# Side-chain changes in a minibinder for Bacillus subtilis S-alkylcysteine N-acetyltransferase

Target, S-alkylcysteine N-acetyltransferase: MSDDIFRLATVEDASELLKLVNSAFQPIRQLDIDWPSTRADIQMVSENIEHHSAIVLERDGKLISTITIRFPWESETPPSKYPFVWWFATLPEYKGQGAGSKLLTYVEEKVLRDMLKAPALTLGTSARKHPWLADMYRRRGYEVYFEQEKDGDIGVMMHKVLIPERFNPTLLGAPSWA

Starting binder, 66 residues: DRRRRRRRREIREIILQWAELVVDDDDVRDEIRRAGDNPDVDADALIAIFRKYLRSALRRLLESDR

Helices 1 and 3 of the binder flanked target Trp73. Helix 1 also reached target Lys81 and Leu116 to Ala118, while helix 3 ran past target Phe71 toward Leu8, Tyr106 and Met115. All structures and effects on binding were computed, not measured. Each mutant was built from and compared with the baseline, the best design up to that point.

## Helix 1 and the periphery

Mutant 1 had leucine in place of Arg4, aspartate in place of Glu10 and methionine in place of Arg66. The original residues had, respectively, formed salt bridges with target Glu76 and Lys81 and rested against target Ile5. The combination was predicted to be severely damaging. No reliable complex emerged, so disrupted charge pairing was only a possible cause.

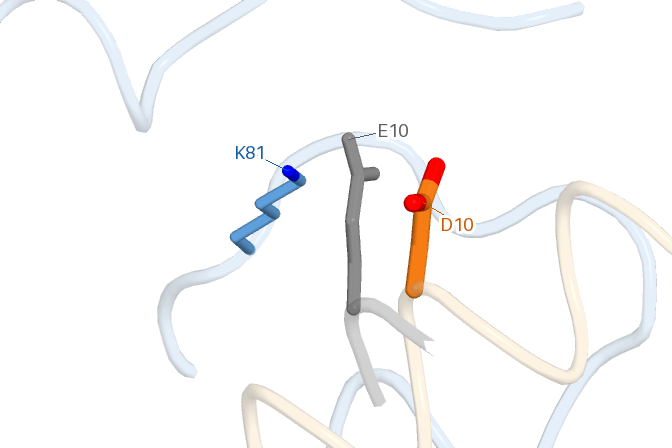
Aspartate in place of Glu10 near target Lys81, with the old side chain gray, the new one orange and the target blue. Dashes in these pictures mark polar contacts in a single prediction; the text counts only contacts that most of the models share.

Mutant 2 again had aspartate in place of Glu10, the partner of target Lys81, with glutamate in place of Phe50 and methionine in place of Leu61. Phe50 had touched target Trp73, and Leu61 target Val111 and Met115. These changes were predicted to be damaging. Asp10 shifted to target Ser176 and Trp177, and Met61 lost target Val111. Glu50 put a charge against target Trp73, plausibly a poor substitute for aromatic packing, although no change was isolated.

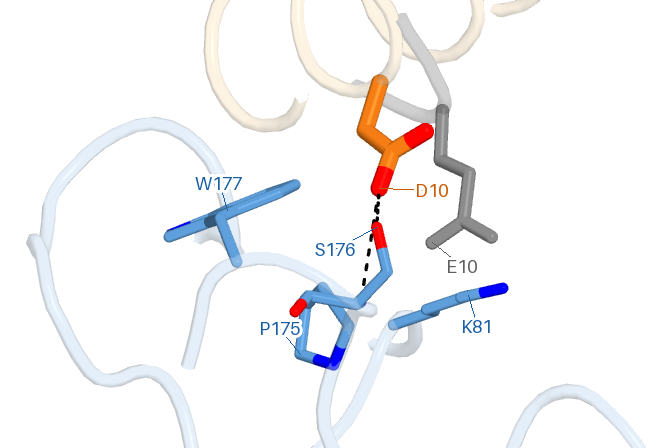
Aspartate in place of Glu10, with target Lys81, Ser176 and Trp177.

Mutant 3 carried only tyrosine in place of Glu10, which had paired with target Lys81. It was predicted to be tolerated, without a clear gain, and was not retained. The ring packed against target Lys81, Pro175 and Trp177, perhaps offsetting the lost salt bridge.

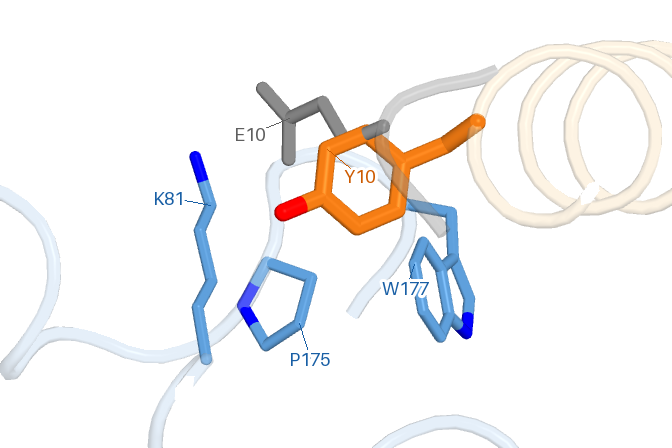
Tyrosine in place of Glu10, with target Lys81, Pro175 and Trp177.

Mutant 4 introduced leucine in place of Ile14, which had contacted target Lys81. Predicted to be advantageous, it became the baseline. Leu14 kept that contact and also reached target Pro72 and Trp73. Branching farther from the backbone probably let it fit against these rings, even though binder Glu10 lost its salt bridge.

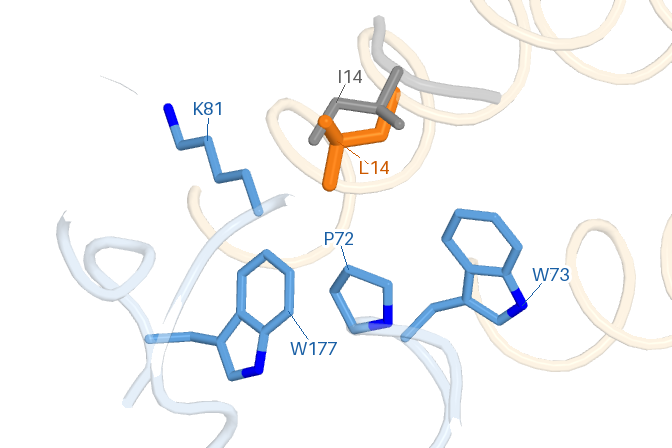
Leucine in place of Ile14, with target Pro72, Trp73 and Lys81.

In mutant 5, leucine stood in place of binder Arg7, which had lain against target Trp177. The predicted effect was damaging. Leu7 touched target Pro78 instead, and binder Glu10 lost hydrogen bonds to target Ser176. Arginine's length and polar tip may have suited this edge better.

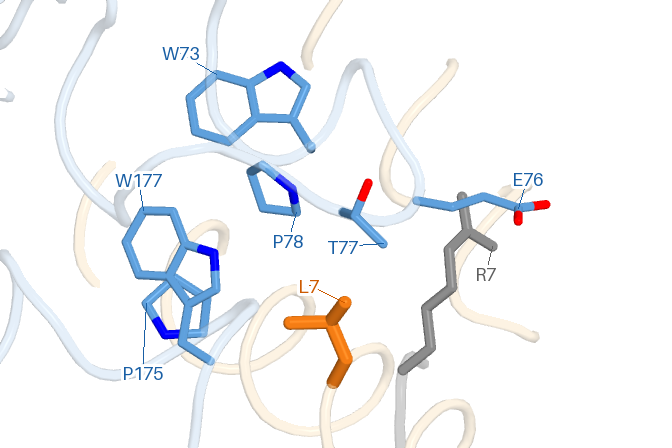
Leucine in place of binder Arg7, with target Pro78 and Trp177.

## Around target Phe71, Trp73 and Leu8

Mutant 6 combined leucine in place of Phe50, glutamine in place of Arg51 and phenylalanine in place of Leu54. Phe50 had packed against target Trp73 and Leu54 against target Phe71, while Arg51 only grazed target His51 and Glu74. The set was predicted to be strongly damaging and gave no trustworthy binding geometry. Moving the bulky ring one helical turn may have spoiled the fit, but the individual effects remained unknown.

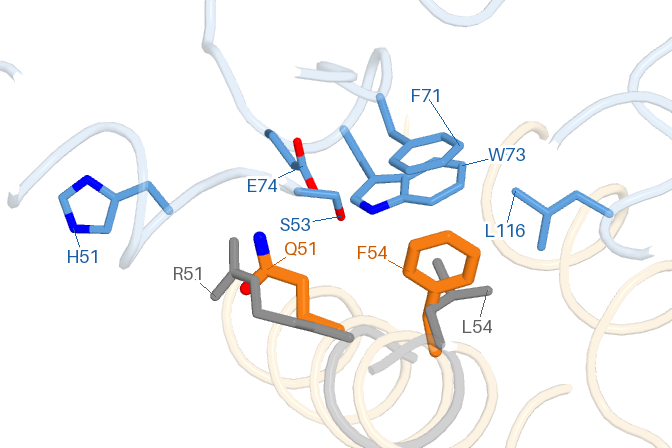
Phenylalanine in place of Leu54 and glutamine in place of Arg51, with target His51, Phe71 and Trp73.

Mutant 7 had isoleucine in place of binder Arg7, valine in place of Ile11 and tyrosine in place of Ile47. Arg7 and Ile11 had touched target Trp177, and both isoleucines target Trp73. Together the changes were predicted to be highly damaging. The binder's placement became too uncertain to interpret, though losing the arginine or crowding target Trp73 with tyrosine could have contributed.

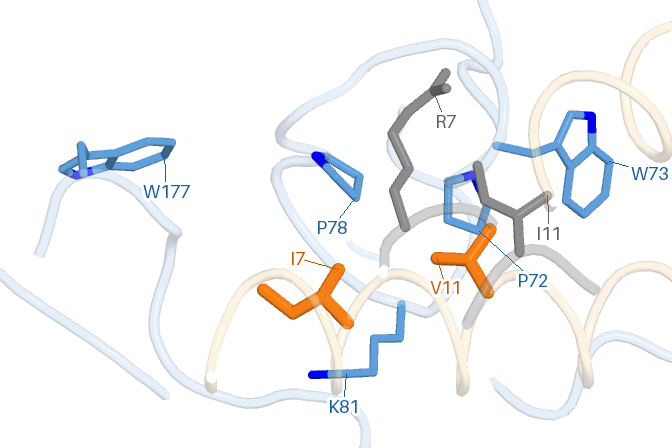
Valine in place of Ile11 and isoleucine in place of binder Arg7, with target Trp73 and Trp177.

Mutant 8 brought alanine in place of Ile11, histidine in place of Arg55 and phenylalanine in place of Leu62. Ile11 had contacted target Trp73 and Trp177, and Arg55 had hydrogen-bonded to the target backbone at Ile49, Glu50 and His52. Leu62 had sat among target Phe6, Arg7, Leu8 and Tyr106. The trio was predicted to be advantageous and entered the baseline.

Ala11 still touched target Trp73, and binder Arg7 now hydrogen-bonded to that residue's backbone. His55 packed on target Leu8 and hydrogen-bonded to target His52 and Ser53. Phe62 kept the leucine's contacts and added target Ile55. Fuller packing around target Leu8 was a plausible explanation, but the credit could not be divided.

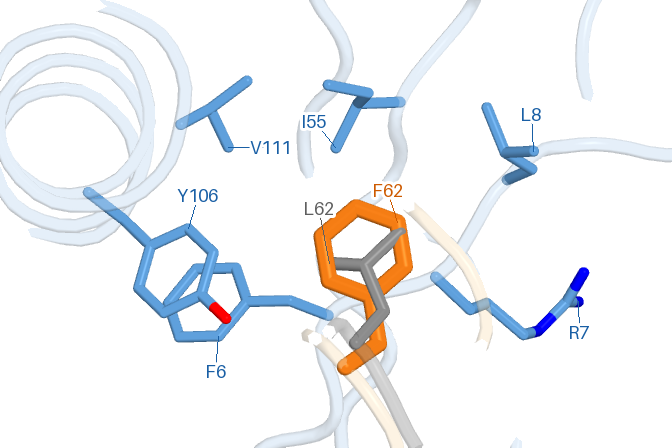
Phenylalanine in place of Leu62, with target Phe6, Leu8, Ile55 and Tyr106.

Mutant 9 placed isoleucine in place of Leu54, then touching target Phe71 and Leu116. The change was predicted to be tolerated, leaving the baseline unaltered. Ile54 retained only target Phe71, which apparently sufficed.

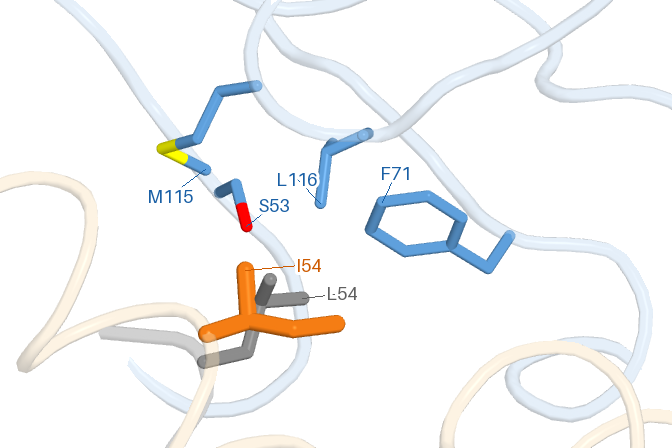
Isoleucine in place of Leu54, with target Phe71 and Leu116.

Mutant 10 revisited leucine in place of binder Arg7, which now bonded to the backbone of target Trp73 and packed against target Glu76 and Trp177. This was predicted to be damaging here too. Leu7 made no lasting contact with the target, probably because it lacked arginine's reach and hydrogen-bond donors.

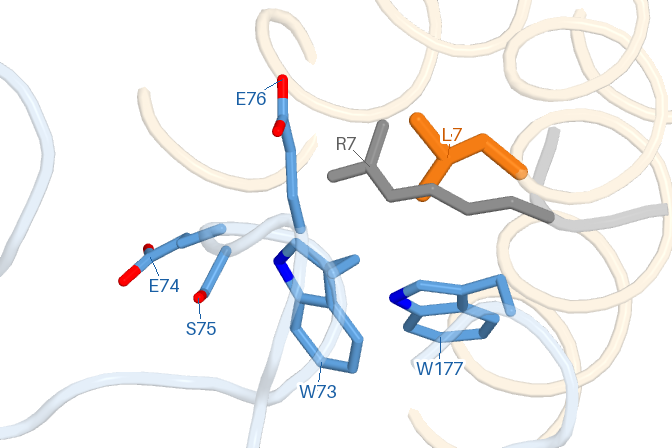
Leucine in place of binder Arg7, with target Trp73, Glu76 and Trp177.

Mutant 11 had valine in place of Ile47, a neighbor of target Trp73. The smaller residue was predicted to be advantageous and was carried forward. Val47 touched the same tryptophan, so the contacts did not explain the gain.

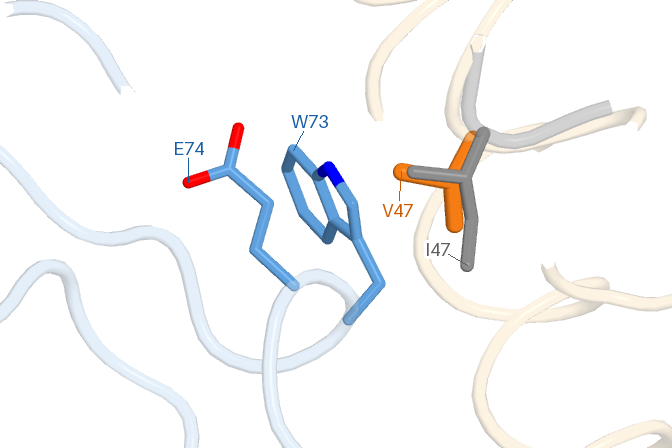
Valine in place of Ile47, with target Trp73 and Glu74.

Mutant 12 returned to isoleucine in place of Leu54, which in this baseline touched only target Phe71. This time the change was predicted to be advantageous, and it was adopted. Ile54 kept the same partner, while binder Arg3, Arg7 and Leu61 gained contacts with target Glu76, Ser75 and Tyr106, respectively. The binder may have settled differently with Val47 present, since the same change had been neutral alongside Ile47.

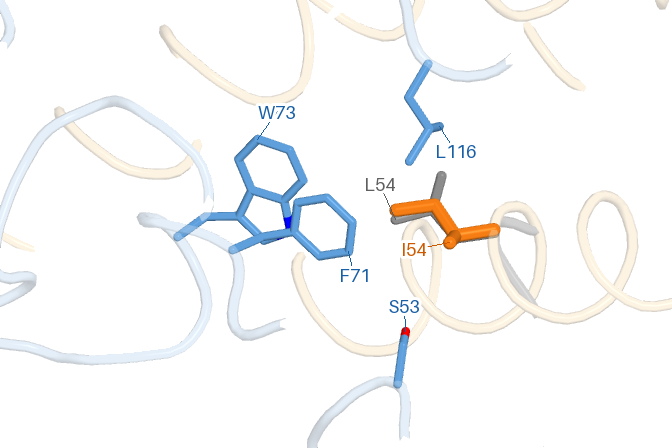
Isoleucine in place of Leu54, with target Phe71 and Trp73.

## The middle of helix 1 and the face toward target Met115

Mutant 13 carried methionine in place of Ile15, which had packed against target Trp73. The prediction was that this would be damaging. Met15 still met the tryptophan, but binder Arg7 lost its backbone hydrogen bond there and binder Arg3 no longer packed on target Glu76. The longer, flexible side chain may have displaced helix 1.

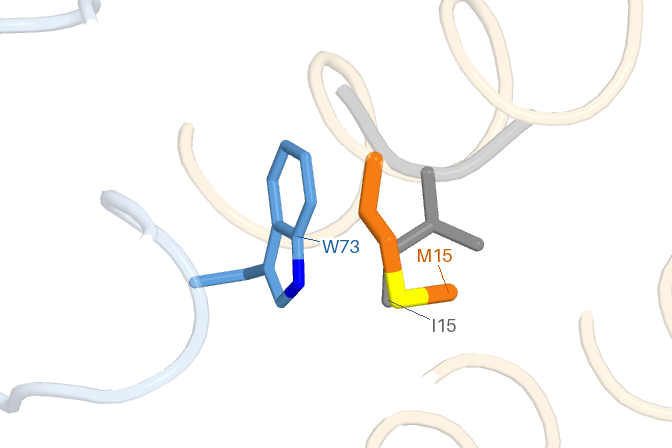
Methionine in place of Ile15, with target Trp73.

Mutant 14 had phenylalanine in place of Trp18, which had spanned target Trp73, Pro83, Leu116 and Ala118. It was predicted to be severely damaging. Phe18 reached only target Trp73, and binder Leu21 lost target Lys117. The smaller ring was probably unable to bridge this broad nonpolar patch.

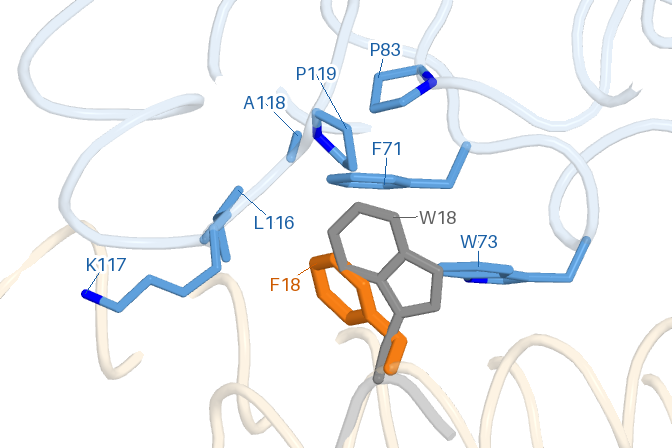
Phenylalanine in place of Trp18, with target Trp73, Pro83, Leu116 and Ala118.

Mutant 15 introduced glutamate in place of Leu58, which had nestled among target Leu8, Val111 and Met115. This change was predicted to be damaging. Glu58 hydrogen-bonded to target Ser53 but lost target Val111, and the new bond probably could not repay the cost of putting a charge in hydrophobic surroundings.

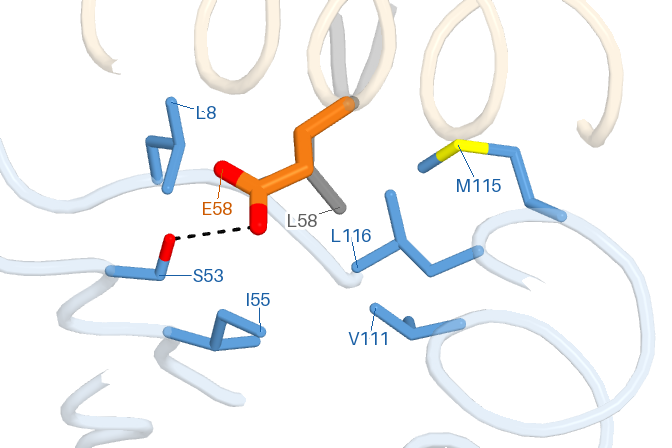
Glutamate in place of Leu58, with target Leu8, Ser53, Val111 and Met115.

## The resulting interface

Mutant 12 was the best design overall, with a confidently modelled interface and predicted binding far better than at the start. It carried Ala11, Leu14, Val47, Ile54, His55 and Phe62.

Final binder: DRRRRRRRREARELILQWAELVVDDDDVRDEIRRAGDNPDVDADALVAIFRKYIHSALRRLFESDR

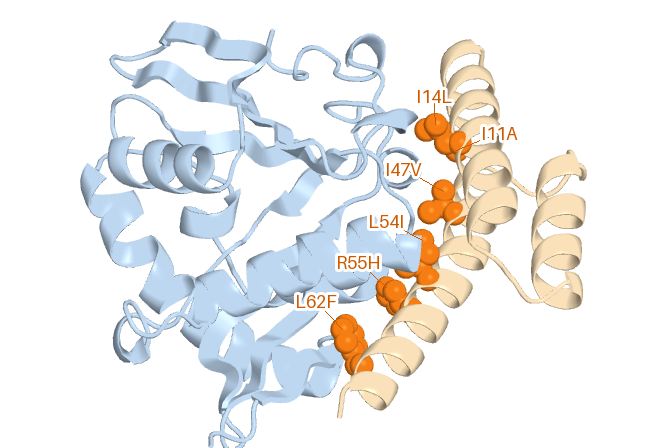
The final complex, with the target pale blue, the binder pale orange and the side chains that differ from the start as orange spheres.

The predictions favored a nonpolar collar around target Trp73, made of binder Leu14, Ile15, Trp18, Val47 and Phe50, with Trp18 extending to target Pro83, Leu116 and Ala118. Binder Ile54 covered target Phe71, although its advantage depended on context. Binder Leu58, Leu61 and Phe62 formed another hydrophobic patch over target Leu8, Tyr106, Val111 and Met115. At the margins, binder Arg7 and His55 supplied hydrogen bonds, and binder Arg3 and Asp65 paired with target Glu76 and Lys110. Ala11, His55 and Phe62 were supported only as a group.

On the binder, the predictions argued against leucine at position 7, methionine at 15, a smaller ring at 18 and a negative charge at 58. Replacing Phe50 or putting a large aromatic at 47 or 54 was also suspect, though tested only alongside other changes.